Mutations in a minibinder against a Rap1a immunity protein domain

The starting design is a helical minibinder of 63 residues that lays its third helix and the preceding loop against a Rap1a immunity protein domain-containing protein from Methylobacteriaceae. Structures and changes in binding are all computed, and none has been measured in the laboratory.

Target sequence: MRRLSALAALLLLAAPPAARAQSVVDGSDAVVGPAASGTILALVGRQFRDPEARIAGLRKGRAGAVCGTVDLRNRMGTHTGPRPFVAYLAENVLGRLPEGPELRSPASPADFKAMQRAQTLYQANCTEG

Starting binder sequence: MSESEKARAEFLKNNPDVTPEEEQAMFERFRKELPQYADVDPDTYKKLAYYYMENYYEEKRKQ

Co-folded model of the target and the binder:
């Protein structure tokens, strides 16, 4: 009983992957390369679960950071504008910076700490200084 | 109950040995370390201060 089903599995590999709507919208994926940009898309997809997320401004920062912006939709389906983020790909973490109203809206000490960490890391490693 | 009153109640529940003097010192520390919050409304300011304090004492417990 040969596992000739391996040939059938290879035929299944010919199926096209499901299209993702989230994308790097300004060509900056070329700046950081396909491995880094692919990891950023995966992190954004897992963390924000917005299939129409728009990523831009990808670049390498200091101390191993990858920096950029992400533009997510609100619950009404409207994109709300690009927001800075900092990511550390080796650690599989991404922190989006809070803006105005979000600075006043953390629901817990842990949420506040995460906001502070993202702001601190972005300022240290993603700004021109 | 206001948001800051809830945050204070939870902080004191989790940190029953904190004295009024330490609580006041932590407000001073929050003001110095996070001056970007100086212009939010007073209830929000106090709420964030108690979140800051909880994170401070939690980190101390890990050491």

The site runs from target Leu103 to Gln116 and comprises two helical segments joined by a loop. Binder Phe30, Leu34, Tyr37, Leu48 and Tyr51 surround target Phe112, while binder Lys47, Tyr51 and Asn55 hydrogen-bond to the target backbone. Each design is built on and compared with the reference, the best binder so far. All mutations are in the binder.

The first design is Tyr37Trp/Tyr51Pro. Tyr37 touches target Leu103 and Phe112 and hydrogen-bonds to Gln116, and Tyr51 covers target Pro106 through Pro109 as well as Phe112. The variant should bind far less tightly than the reference, and no reliable complex emerges. Proline probably both removes a broad contact and distorts the third helix, although the tryptophan may contribute.

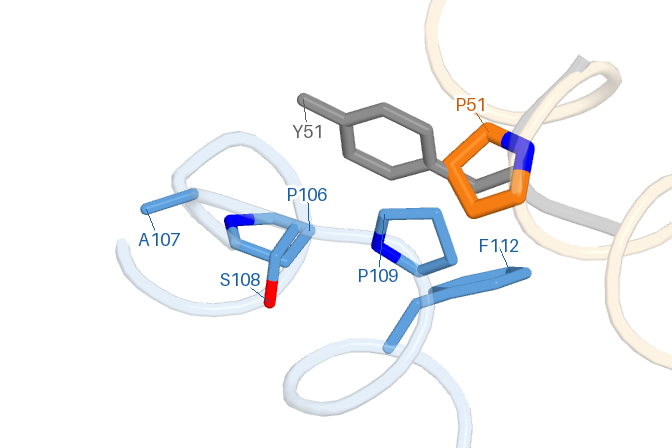
Tyr51Pro on the reference pose near target Pro106, Pro109 and Phe112, with the old side chain gray, the new one orange and target residues blue. Here and below, any dashes link polar atoms that lie close in one sampled model; the text follows the consensus of the predictions, so the two can differ.

Val40Ile/Leu48Tyr/Tyr52Ile/Asn55His alters two marginal contacts, Val40 with target Arg104 and Tyr52 with Phe112, and two firmer ones. Leu48 rests against target Pro106 and Phe112, and Asn55 touches target Pro109 and Lys113 while hydrogen-bonding to the Pro109 backbone. Together the mutations are predicted to impair binding severely, leaving its geometry uncertain. The larger rings at 48 and 55 may crowd the interface.

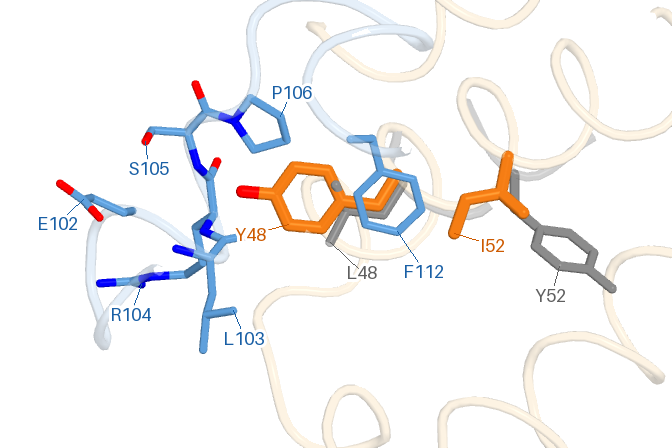
Leu48Tyr and Tyr52Ile on the reference pose near target Pro106 and Phe112.

Leu34His/Leu48Ala/Tyr51Glu/Glu54Ala replaces three residues that contact target Phe112, along with Glu54, which lies against target Pro109. In the model, this set appears to compromise binding greatly, and the binder finds no definite position. Loss of nonpolar cover around Phe112 is a plausible cause.

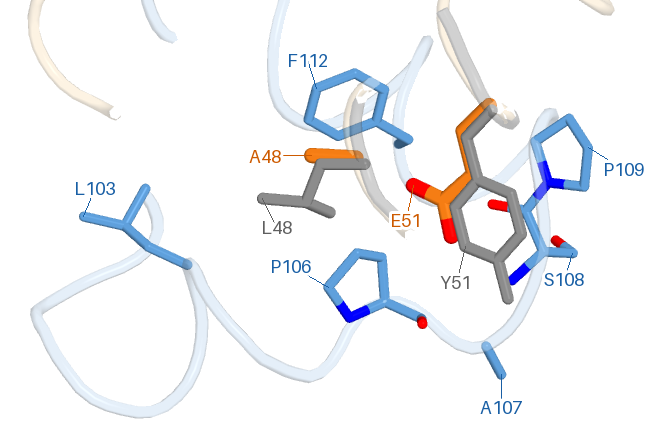
Tyr51Glu and Leu48Ala on the reference pose near target Pro106, Pro109 and Phe112.

Tyr37Phe/Leu48Gln removes the hydroxyl from the ring that hydrogen-bonds to target Gln116 and puts an amide in place of the leucine beside Pro106 and Phe112. Predicted affinity moves upward, and this design becomes the reference. Phe37 contacts target Pro98, Arg104, Phe112 and Met115. Gln48 keeps the leucine's contacts and adds a hydrogen bond to the target Arg104 backbone. Elsewhere, binder Gln36 reaches target Gln119 and Lys47 settles against target Pro106, while Tyr51 loses its hydrogen bond to the target Ala107 backbone. A less polar ring may suit this largely greasy patch, but either mutation could account for the gain.

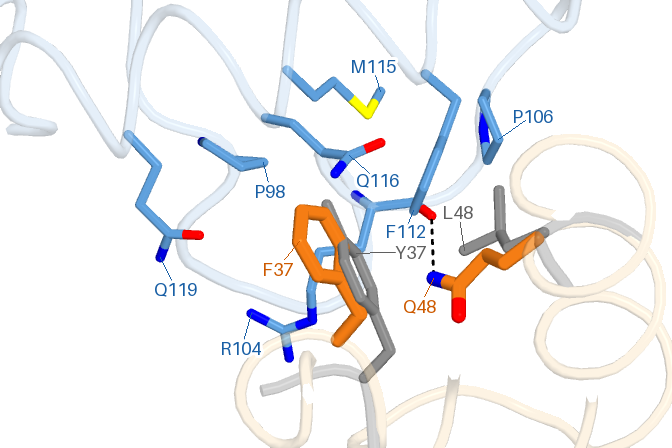
Tyr37Phe and Leu48Gln, with the old binder laid onto the new pose, near target Pro98, Arg104, Phe112 and Met115.

Tyr51Arg/Glu54Met/Glu59Asn changes both the tyrosine and the glutamate that lie against target Pro109, plus Glu59, which grazes target Lys113. This combination is expected to weaken binding sharply, and it yields no dependable complex. A flexible, charged arginine is probably a poor substitute for a flat ring against the target's prolines.

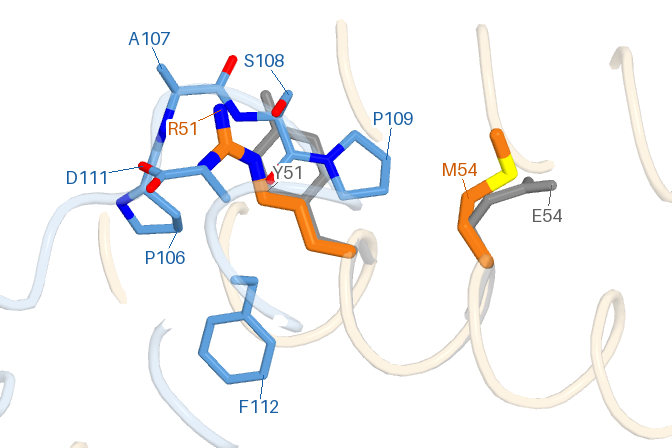
Tyr51Arg and Glu54Met on the reference pose near target Pro106, Pro109 and Phe112.

Tyr51Pro/Glu59Ala replaces the tyrosine spanning the target loop and shortens the glutamate near Lys113. The variant should bind much more weakly than the reference, with no clear placement. Because Glu59 makes so little contact here, the mid-helix proline is the likelier cause.

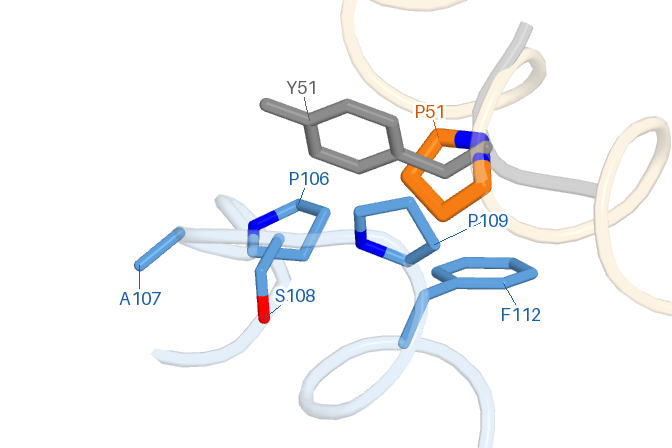
Tyr51Pro on the reference pose beside target Pro106 through Pro109 and Phe112.

Tyr51His/Glu54Lys puts a smaller ring over the target loop and reverses the charge beside target Pro109. The pair is predicted to impair binding heavily, and the model cannot place the binder with confidence. Histidine may be too small and polar to cover the loop, and the lysine adds positive charge not far from target Lys113.

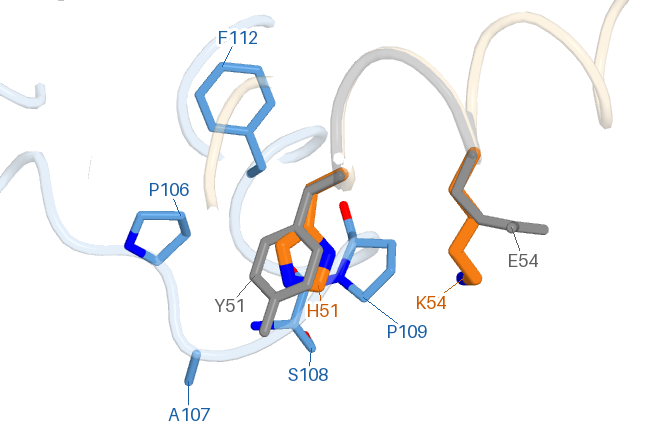
Tyr51His and Glu54Lys on the reference pose near target Pro106, Pro109 and Phe112.

Tyr51Glu/Asn55Glu makes acids of two residues that flank target Pro109. Modelled binding appears badly compromised, and no trustworthy arrangement results. Glutamate lacks the tyrosine's broad face and, unlike asparagine, cannot donate a side-chain hydrogen bond to a backbone carbonyl, so both mutations may be costly.

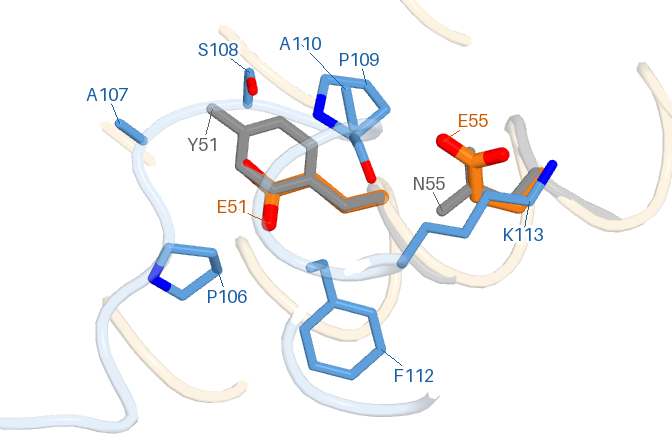
Tyr51Glu and Asn55Glu on the reference pose near target Pro109, Phe112 and Lys113.

Phe11Leu/Gln48Leu/Tyr52Thr changes Phe11, which has no consistent target contact, Gln48, which hydrogen-bonds to the target Arg104 backbone, and Tyr52, which now leans on target Phe112. Computed affinity rises, and the design becomes the reference. Leu48 touches Pro106 and Phe112 without the hydrogen bond, Thr52 only brushes Phe112, and Leu11 stays off the interface. Binder Phe30 and Leu34 lose contact with Phe112, and Gln36 loses a hydrogen bond to target Gln119. These losses do not explain the gain, though they suggest that those contacts are dispensable.

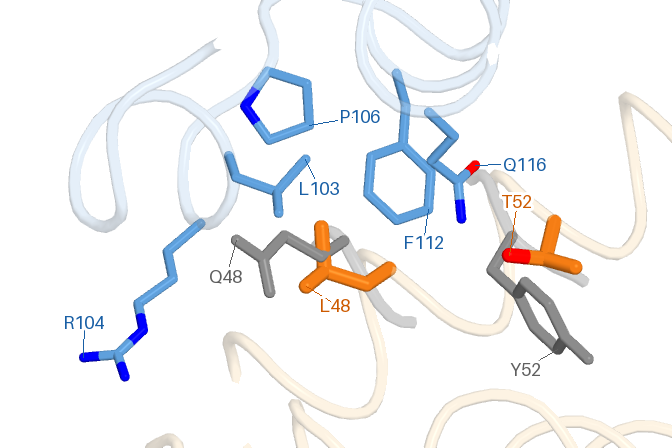
Gln48Leu and Tyr52Thr near target Arg104, Pro106 and Phe112.

Leu48Tyr/Tyr51Arg/Thr52Val/Asn55Val rewrites the helix face that meets target Pro106, Pro109 and Phe112. The set is predicted to weaken binding markedly and gives no credible complex. Losing the Tyr51 ring and the Asn55 amide together may be sufficient explanation.

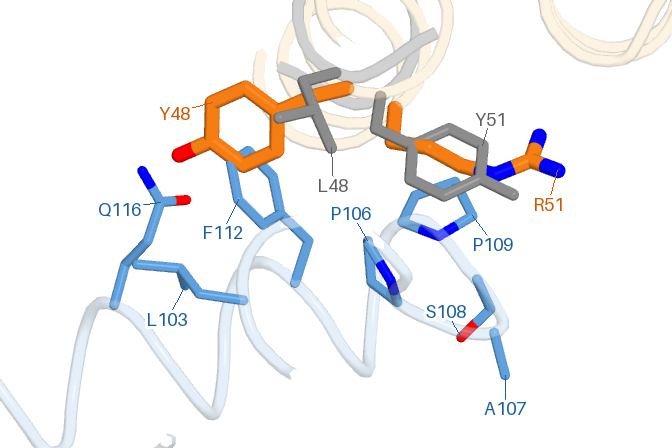
Leu48Tyr and Tyr51Arg on the reference pose near target Pro106, Pro109 and Phe112.

Leu48Met/Asn55Tyr lengthens the side chain beside target Phe112 and puts a ring where asparagine hydrogen-bonds to the target Pro109 backbone. The variant should bind far less tightly than the reference, and its position is unresolved even with Tyr51 intact. Methionine is a conservative replacement, so suspicion falls mainly on the bulky tyrosine at 55.

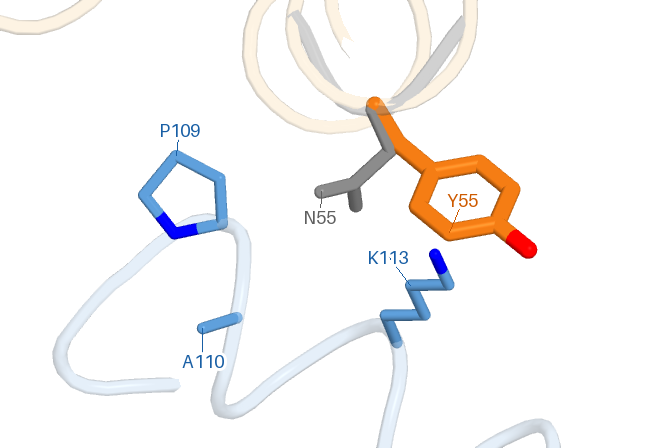
Asn55Tyr on the reference pose near target Pro109, Ala110 and Lys113.

Phe37Trp/Asp39Asn enlarges the ring that touches target Leu103 and Phe112 and neutralizes Asp39, which forms a salt bridge with target Arg104 in the reference. The pair is predicted to impair binding substantially. Trp37 retains both contacts, whereas Asn39 no longer engages the target consistently. The lost salt bridge is the evident suspect, although a cost from the larger ring cannot be excluded.

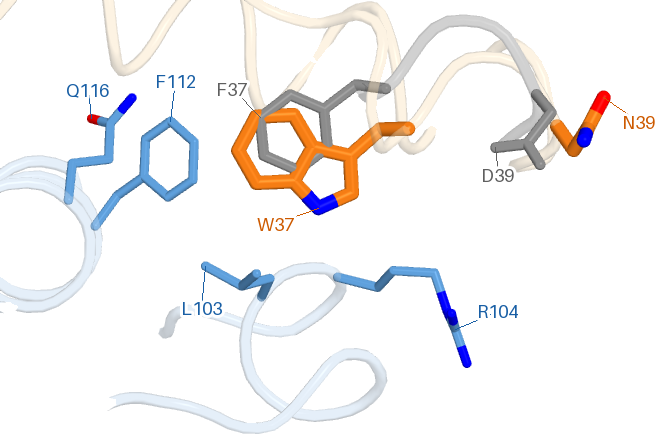
Phe37Trp and Asp39Asn near target Leu103, Arg104 and Phe112.

Asp39Trp/Val40Tyr/Leu48Val/Tyr51Val places aromatics at two loop positions that contact target Arg104 and shrinks two helix residues that contact Pro106 and Phe112. Predicted binding appears to suffer greatly, and the model settles on no firm arrangement. The design gives up the salt bridge and much nonpolar surface, and valine is also a weak helix former.

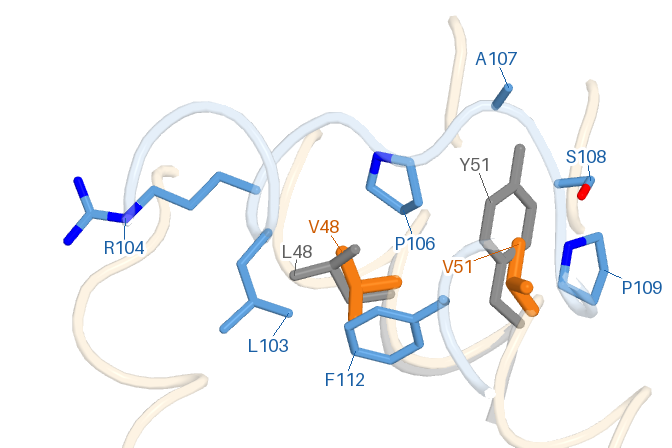
Tyr51Val and Leu48Val on the reference pose near target Pro106, Pro109 and Phe112.

Ser4Gly/Met26Gln/Gln36Glu/Val40Ala changes three residues without consistent target contacts and trims Val40, which rests against target Arg104. Predicted affinity moves upward, making this the reference. Glu36 forms a backbone hydrogen bond with Arg104, Ala40 only skims that residue, and Gly4 and Gln26 remain off the interface. Added negative charge and reduced bulk may help the loop accommodate the arginine, but no mutation is isolated.

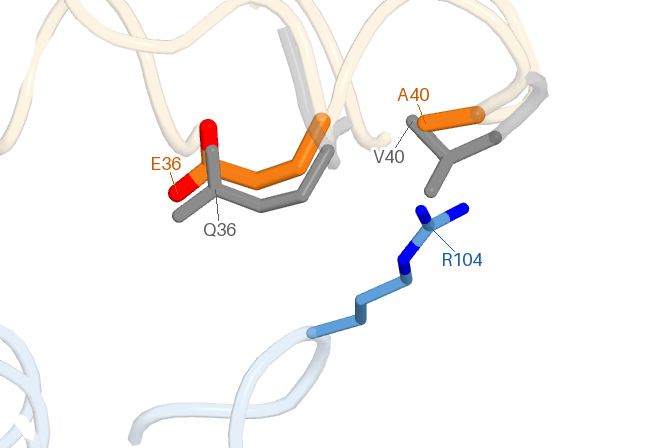
Val40Ala and Gln36Glu beside target Arg104.

Pro20Asp/Leu48Ala/Tyr51Phe/Asn55Asp combines a mutation away from the interface with three at residues that contact target Pro106, Pro109 or Phe112. It is expected to weaken binding drastically, and the modelled complex is unreliable. Alanine probably leaves a gap and aspartate lacks the amide donor, so the loss says little about the Tyr51 hydroxyl itself.

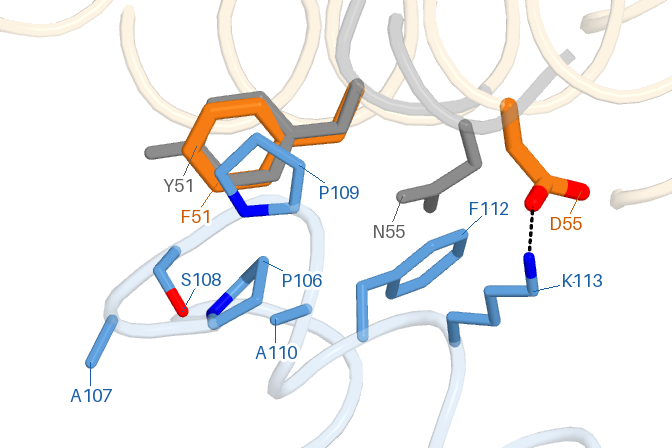
Tyr51Phe and Asn55Asp near target Pro109, Phe112 and Lys113.

Ala40Thr/Leu48Asn/Asn55Pro/Glu59Tyr alters the light contact with target Arg104, the leucine beside Phe112, the amide at Pro109, and Glu59, which now forms a salt bridge with target Lys113. The variant should bind much less tightly than the reference and has no well-defined position. Proline likely disrupts the helix, compounding the loss of the hydrogen bond and salt bridge.

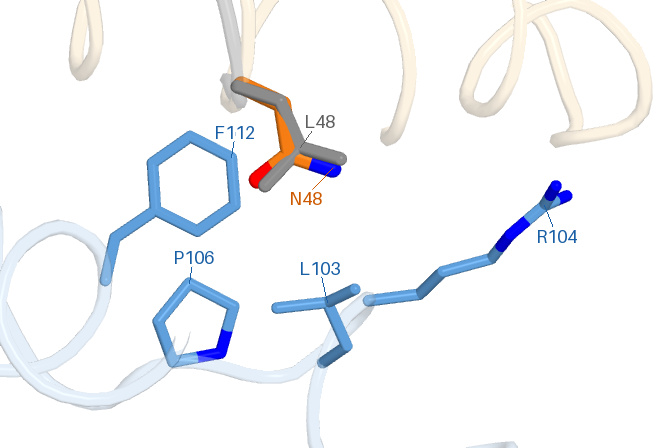
Leu48Asn on the reference pose near target Arg104, Pro106 and Phe112.

The best design overall carries Ser4Gly/Phe11Leu/Met26Gln/Gln36Glu/Tyr37Phe/Val40Ala/Tyr52Thr, with Leu48 restored. It is predicted to bind far better than the starting design, through a confidently modelled interface.

Final binder sequence: MSEGEKARAELLKNNPDVTPEEEQAQFERFRKELPEFADADPDTYKKLAYYTMENYYEEKRKQ

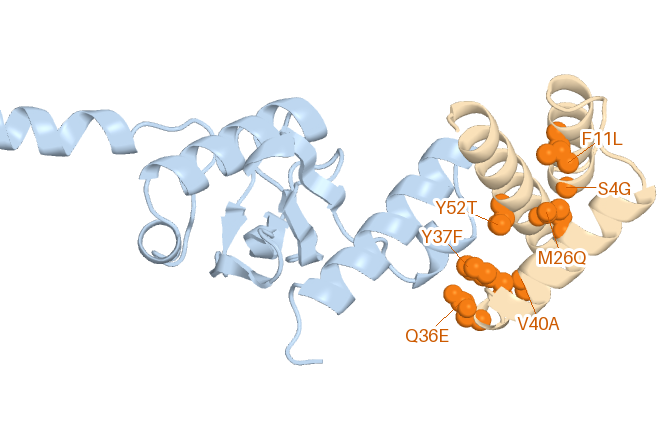
The final complex, with the target pale blue, the binder pale orange and side chains that differ from the start as orange spheres.

The predictions favor a binder that covers target Pro106, Pro109 and Phe112 from an unbroken helix. That means tyrosine at binder position 51, a medium-sized side chain at 48 (leucine, with glutamine tolerated), and asparagine at 55 and lysine at 47 for hydrogen bonds to the target backbone. In the binder loop, they favor Phe37 against target Leu103 and Phe112, with Glu36, Asp39 and a small residue at 40 around target Arg104. Binder Glu59 pairs with target Lys113, while the like charge of nearby binder Lys62 remains untested. Changes to avoid include proline in the third helix, tryptophan at 37, loss of the charge at 39, and very small or aromatic residues at 48. Every design that replaces Tyr51 or Asn55 is predicted to bind far worse, although no mutation was tested alone, so all of these preferences are inferred from combinations.